# Mutational analysis of a minibinder against a colicin D immunity protein domain

The target was a colicin D immunity protein domain-containing protein from Rhodococcus.

Target sequence: MDTPASQSAAFIPPLQDFVEMRISAREFQTRFLELLNKQQGSVDPRVRDPLHFLFCEVDNFAYRNLQDPNSPNGIDEHTFRTSAREALSTLLGLQQGRSRSEE

Starting binder sequence: SLSREELKKIQRKILLERMGRVAKVWKEEYGVSPEQIFEDVGRSMLKQAQNDPELREVIKEVVEEVRKEL

The two are predicted to dock like this:
């Protein structure tokens, strides 16, 4: 868990599934929060920062679905997926430092 | 209907409540600063309001007022 690539790797499959519409926003939310809860120790800022903003978007999506009279229109699933796509792009960039890819 | 001042109070309350929830998860264990939490929550709220120009301007004002307090 000492490189940005290794710290972020577990987040990539659920992000890909969500971005590619294989799972719902609610299923992604559940998987994302479970992964955050299992993460331990110091996290490299290059991994931490995109995950932190994505958490803010998860929180914002939750308001949309349930409720809060002070925030009756959180973000919808399309907007949430856009934020997830941005995070996925960032984390995939971190993987290139470990992978067989060229360039 | 809500006045602009009532809307600002609501958005300020939401901003502070969300900052608190995010901080419980991210401050100690992940080393995220209060300033980063504030900026990211503010950005998320502006994204929520992307299709509501009046609400977006209210949120911008609230964010600026809170920034001066940090």
């Amino acid at each position: 868990m000492d490189t940005p690539a290794s710290q972020s790797a577990a987040f990539i499959p659920p992000l890909q599934d969500f971005v590619e519409m294989r799972i719902s926003a609610r299923e992604f939310q559940t998987r994302f929060l479970e992964l955050l809860n299992k993460q331990q120790g110091s996290v490299d800022p290059r991994v931490r920062d995109p995950l932190h903003f994505l958490f803010c978007e998860v929180d914002n999506f939750a308001y949309r679905n349930l409720q809060d009279p002070n925030s009756p229109n959180g973000i919808d699933e399309h907007t949430f997926r856009t934020s997830a796509r941005e995070a996925l792009s960032t984390l995939l960039g971190l993987q290139q430092g470990r992978s067989r890819s060229e360039e | 209907s809500l006045s602009r001042e009532e809307l600002k109070k609501i958005q300020r309350k939401i901003l502070l409540e969300r900052m608190g929830r995010v901080a419980k998860v991210w401050k100690e264990e992940y080393g995220v600063s209060p300033e980063q939490i504030f900026e990211d929550v503010g950005r998320s709220m502006l994204k929520q309001a992307q299709n509501d120009p009046e609400l977006r301007e209210v949120i911008k004002e609230v964010v600026e007022e809170v920034r001066k307090e940090l």

All structures and binding effects described here were predicted by computation, and none was measured.

Trial 1. The mutation K47R, in helix 2 of the binder, ranked far worse than the starting design, which remained the incumbent, or best design so far. K47 had rested against target T79 and hydrogen-bonded to target S83, whereas the arginine variant could not be placed reliably on the target. Since the positive charge was conserved, the size or hydrogen-bonding geometry of lysine probably mattered.

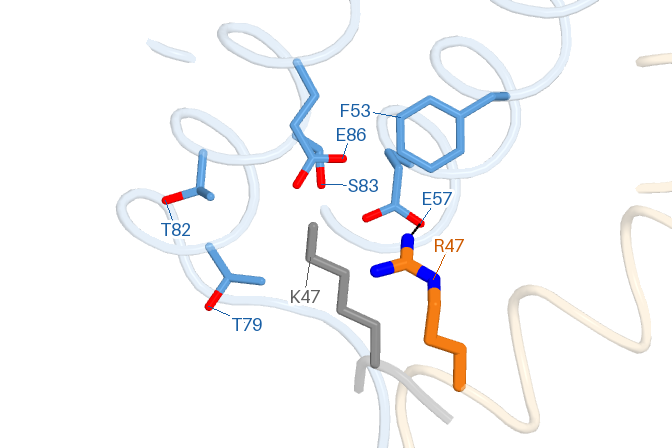
K47R is shown near target T79 and S83, with the old side chain in gray, the new one in orange and target residues in blue. Throughout, dashed lines are the polar contacts of just the one model drawn; only those that persist from model to model count as bonds in the text.

Trial 2. With R21K, in helix 1, predicted binding was much weaker. R21 had formed a salt bridge with target D59 and lain against target Y63; the variant's contacts were uncertain. Lysine can also pair with a carboxylate, but it lacks the reach and flat guanidinium group that may have let arginine engage both neighbors together.

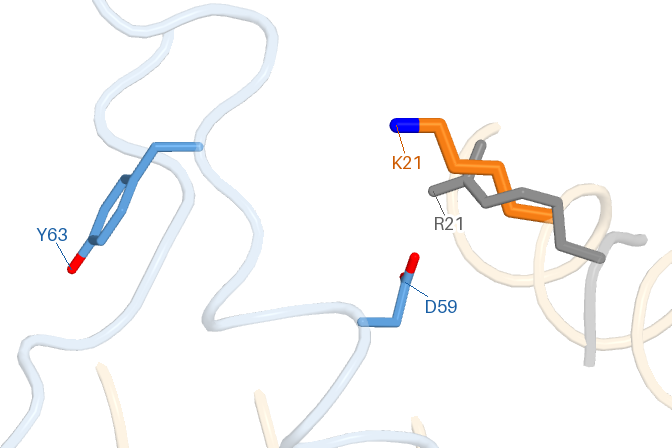
R21K is shown with target D59 and Y63.

Trial 3. S44A, in helix 2, was predicted to be highly damaging. The serine hydroxyl had hydrogen-bonded to target E57, which the methyl group of alanine cannot do. No dependable complex emerged, but the result suggested that this polar contact was worth more than alanine's greater tendency to form a helix.

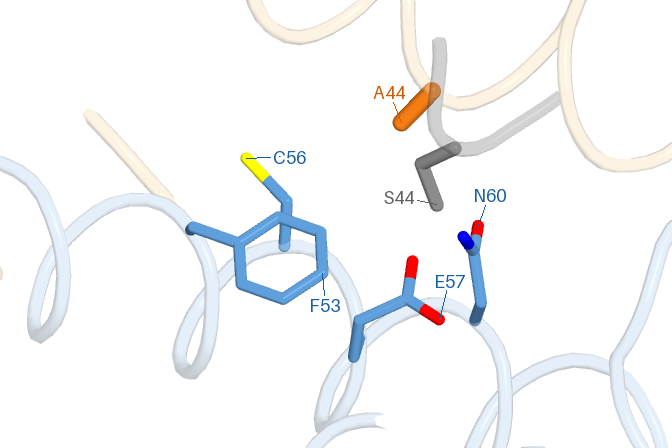
S44A appears beside target F53, C56, E57 and N60.

Trial 4. The helix 2 mutation R43N ranked worse than the incumbent. R43 had leaned on the ring of target F53, a reminder that a long charged side chain also offers a packing surface. Asparagine was perhaps too short to do the same, although the variant's position on the target was unresolved.

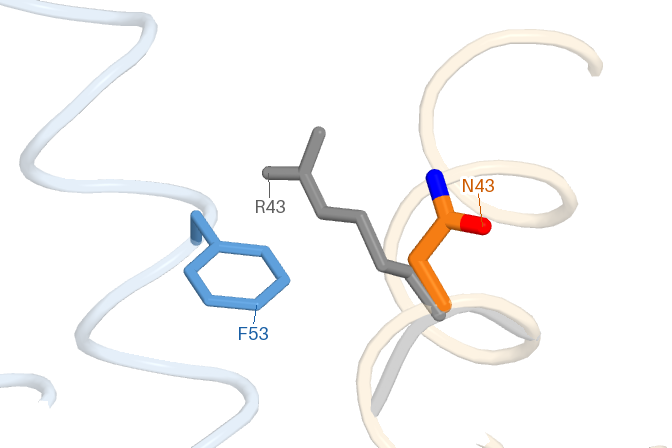
R43N is drawn next to target F53.

Trial 5. S44D was predicted to diminish binding sharply, and the variant had no well-defined binding mode. Aspartate replaced the hydroxyl that had bonded to target E57 with a carboxylate. As with alanine, a hydrogen-bond donor was lost, and here repulsion between negative charges may have added to the cost.

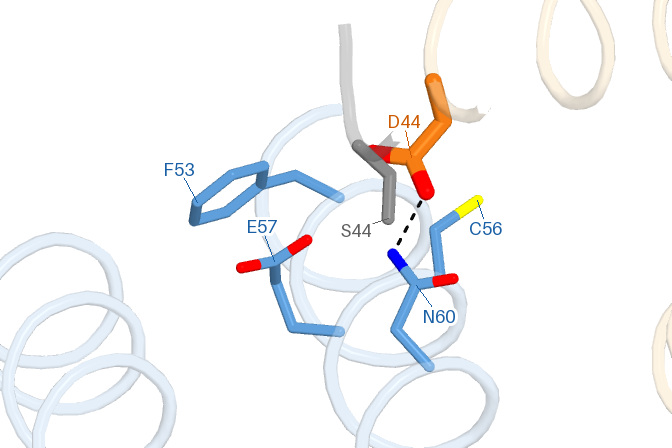
S44D is shown with target F53, C56, E57 and N60.

Trial 6. Predicted binding was far weaker after W26E, in helix 1. The tryptophan had nestled among target L36, R48, L51, H52 and F55, a patch rich in aliphatic and aromatic surface. The variant gave no trustworthy arrangement, but a smaller, charged glutamate would be expected to cover this patch poorly and to resist being shielded from water.

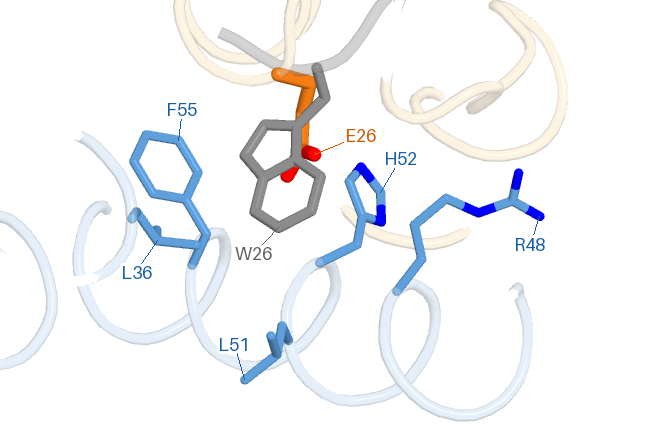
W26E, laid onto the earlier design's pose, is shown among target L36, R48, L51, H52 and F55.

Trial 7. V22K, one turn earlier in helix 1, ranked far worse. Valine had fitted against target H52, F55 and C56, and with lysine the binder's placement became doubtful. A site that accommodated a compact hydrophobic group probably had neither room for a long side chain nor adequate compensation for burying its charge.

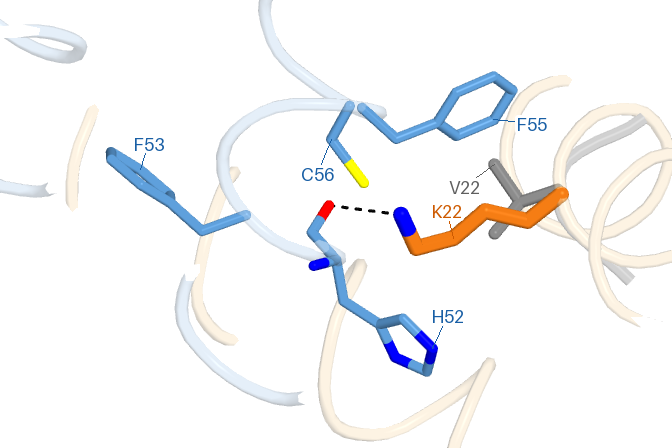
V22K appears with target H52, F53, F55 and C56.

Trial 8. W26F was predicted to be damaging, though less severely than glutamate at the same position. Whether phenylalanine retained any of tryptophan's packing against target L36, R48, L51, H52 and F55 could not be established. Together, the substitutions suggested that aromatic character helped but that the patch favored the full breadth of the indole ring.

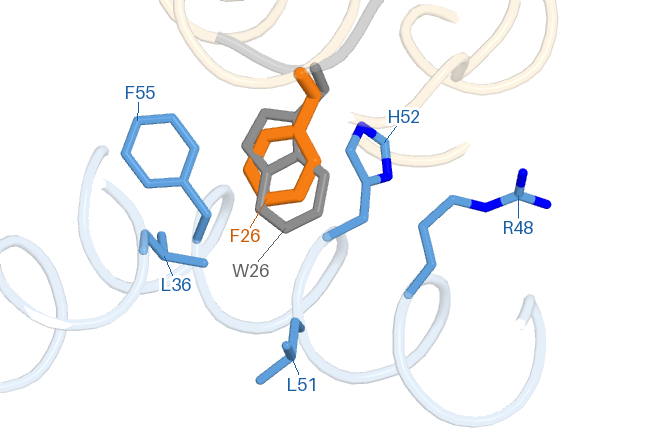
W26F is drawn among target L36, R48, L51, H52 and F55.

Trial 9. G31Y, in the loop between helices 1 and 2, ranked worse. Glycine had only grazed target R48, while the backbone of Y31 formed a hydrogen bond to it. That added contact did not explain the decline. One possibility was that the loop preferred backbone angles that glycine adopts more easily than tyrosine.

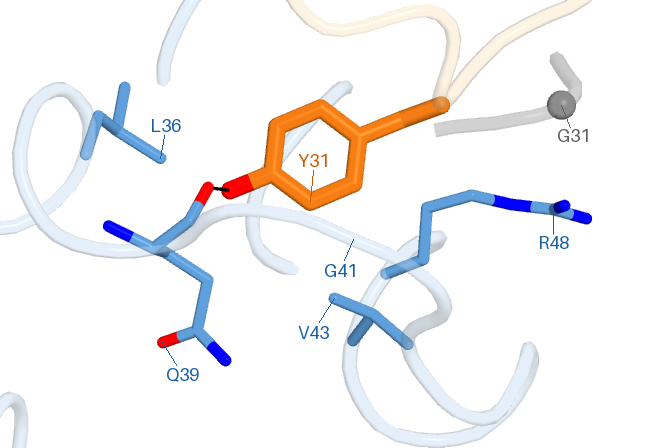
G31Y is shown near target L36, Q39, G41, V43 and R48.

Trial 10. The helix 1 mutation G20K made predicted binding much weaker. G20 had made no persistent contact with the target, and the variant could not be positioned with confidence, so contacts offered no explanation. A long side chain at this position may have disturbed the packing of the binder's own helices.

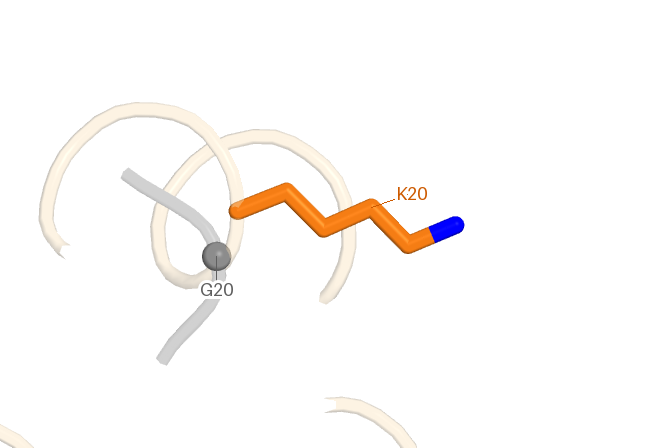
G20K is shown with no target residue close enough to be drawn.

Trial 11. S44E ranked far worse and left the bound geometry uncertain. Although longer than aspartate, glutamate likewise offered a negative charge where serine had donated a hydrogen bond to target E57. Because neutral alanine had also fared badly, loss of the hydroxyl was the simplest explanation common to all three substitutions.

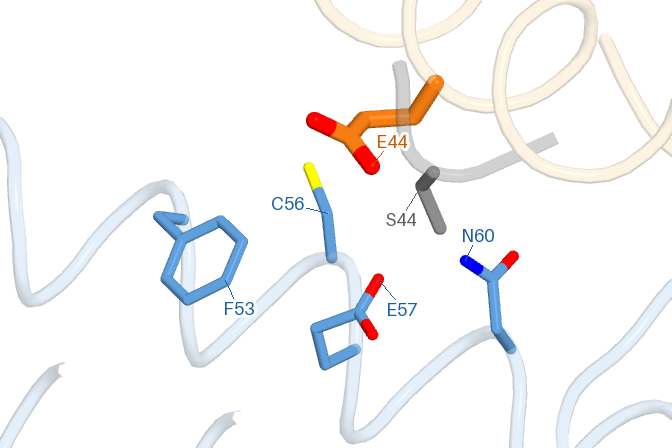
S44E appears alongside target F53, C56, E57 and N60.

Trial 12. R21Q was predicted to diminish binding greatly. No reliable contacts could be assigned, but neutral glutamine could not reproduce arginine's salt bridge with target D59 and might have fallen short of target Y63. Read alongside R21K, this implied that the site depended on arginine's shape, with neither polarity nor positive charge sufficient alone.

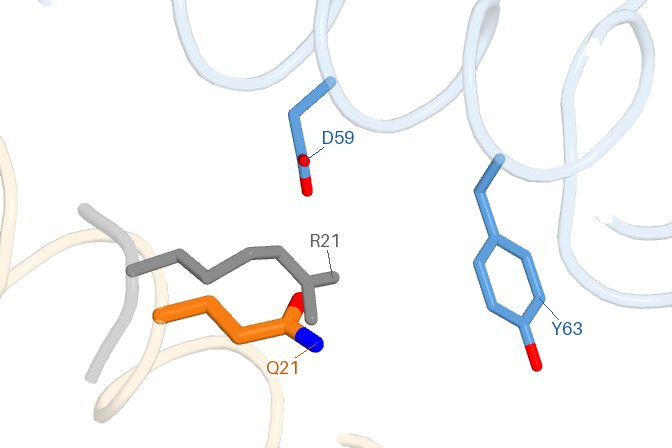
R21Q is drawn beside target D59 and Y63.

Trial 13. I37Y, in helix 2, was predicted to be severely damaging. Isoleucine had merely brushed target H52, and the variant yielded no convincing complex, so the contacts did not account for so large an effect. The bulkier, more polar tyrosine may have displaced neighboring binder side chains.

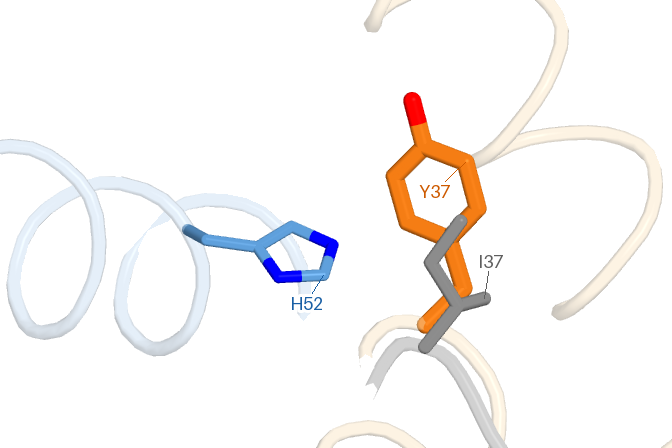
I37Y is shown near target H52.

Trial 14. With D40V, also in helix 2, the design ranked far worse. D40 had hydrogen-bonded to target H52 while sitting against both that residue and target F53. The variant's placement was unclear. Valine's side chain cannot form such a bond, and its branching near the backbone may also have suited the helix poorly.

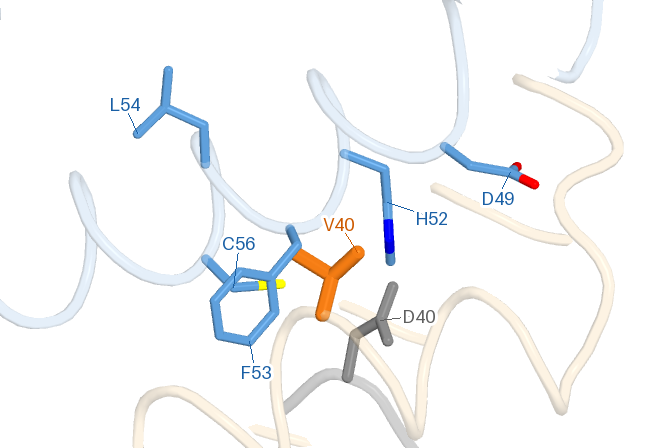
D40V, laid onto the earlier design's pose, is shown with nearby target residues including D49, H52 and F53.

Trial 15. E29K, in the loop after helix 1, was predicted to boost binding. Glutamate had made only glancing contact with target G41, whereas lysine hydrogen-bonded to the backbone of target L36, N37 and Q39. Backbone carbonyls near the end of a helix can accept hydrogen bonds from an ammonium group but not from a carboxylate, which plausibly explained the gain. This variant replaced the starting design as the incumbent.

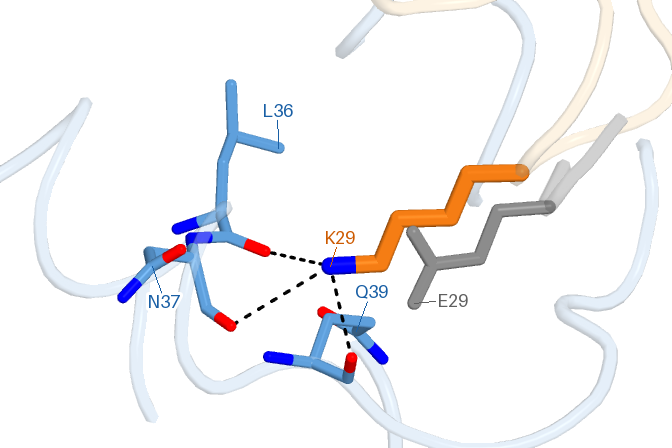
E29K is shown with target L36, N37 and Q39.

Trial 16. Adding Q48S, in helix 2, to the E29K design made predicted binding much stronger. Glutamine had lain against N73, G74 and I75 in a target loop. Serine retained only N73 and G74, and binder K47 also lost its packing against target T79. These losses did not themselves explain the improvement, though the smaller residue may have let helix 2 settle more comfortably. The design carrying both mutations became the incumbent.

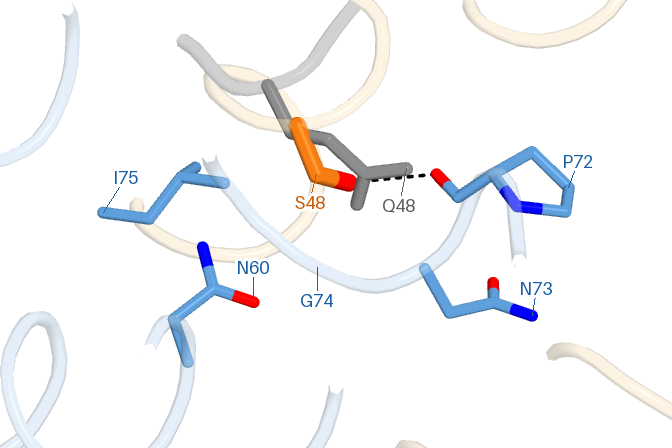
Q48S appears beside target N60, P72, N73, G74 and I75.

Trial 17. Q36E, in helix 2, ranked far worse than the new incumbent and was not retained. Glutamine had hydrogen-bonded to target D49. Glutamate gained a salt bridge with target R48 but brought its negative charge close to that of D49. The repulsion and the lost hydrogen bond apparently outweighed the new ion pair, illustrating why a charge must be judged against all its neighbors.

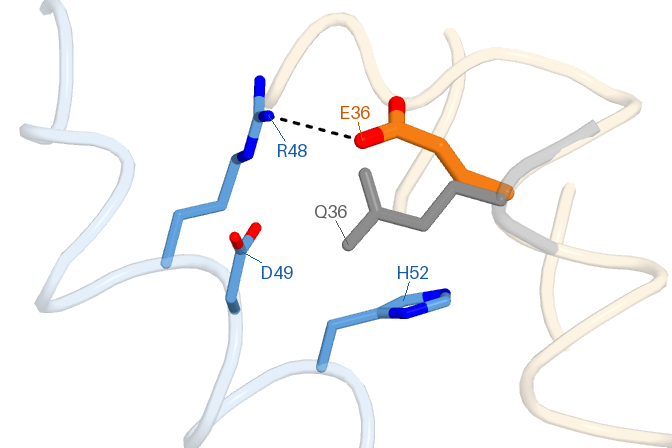
Q36E is drawn with target R48, D49 and H52.

Trial 18. The loop mutation Y30I was predicted to be very damaging, leaving the incumbent unchanged. Isoleucine preserved tyrosine's packing against target Q39, V43 and R48. However, the hydrogen bond to the backbone of target L36 disappeared, as did the one between the residue's own backbone and target R48. Nearby, binder W26 lost its packing against target R48, and binder K29 lost its bond to the backbone of target N37. Tyrosine thus seemed both to anchor the loop and to position its neighbors.

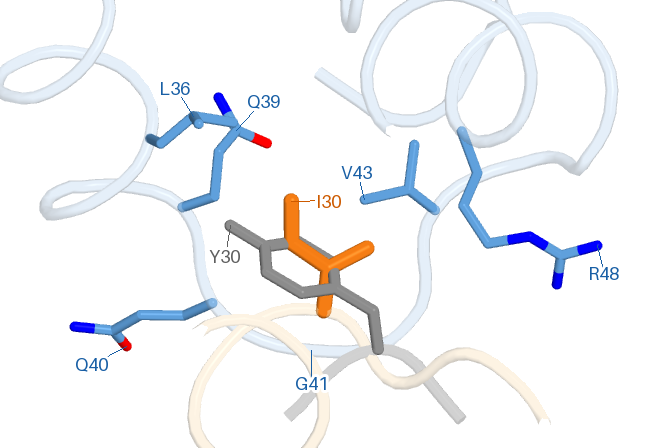
Y30I is shown among target residues including L36, Q39, V43 and R48.

The best design overall carried E29K and Q48S. It ranked far better than the starting design, and its interface was predicted with confidence.

Final binder sequence: SLSREELKKIQRKILLERMGRVAKVWKEKYGVSPEQIFEDVGRSMLKSAQNDPELREVIKEVVEEVRKEL

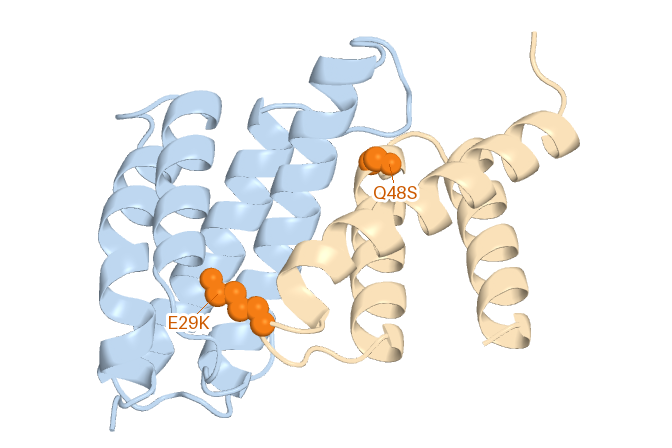
The whole final complex is shown with the target in pale blue, the binder in pale orange and the side chains changed by E29K and Q48S as orange spheres.

Taken together, the predictions favored a hydrophobic center on binder helix 1, with compact V22 against target H52, F55 and C56, and broad, aromatic W26 against target L36, R48, L51, H52 and F55. Beside this center, binder R18 and R21 formed salt bridges with target D59. R18 was not varied, but position 21 preferred arginine to both lysine and glutamine. In the following loop, the favored side chains were donors able to reach the target backbone: lysine at 29 and tyrosine at 30.

Along binder helix 2, the predictions favored closely matched polar groups: neutral Q36 opposite target D49, the D40 carboxylate at target H52, the S44 hydroxyl at target E57, and K47 at target S83. Long R43 suited target F53, while a small serine at 48 suited the target loop at N73 and G74. Changes predicted to weaken binding included charge in the hydrophobic center, acidic residues facing target D49 or E57, and larger side chains at binder G20, G31 or I37, despite their scant contact with the target. Even exchanges between lysine and arginine were strongly disfavored at binder positions 21 and 47.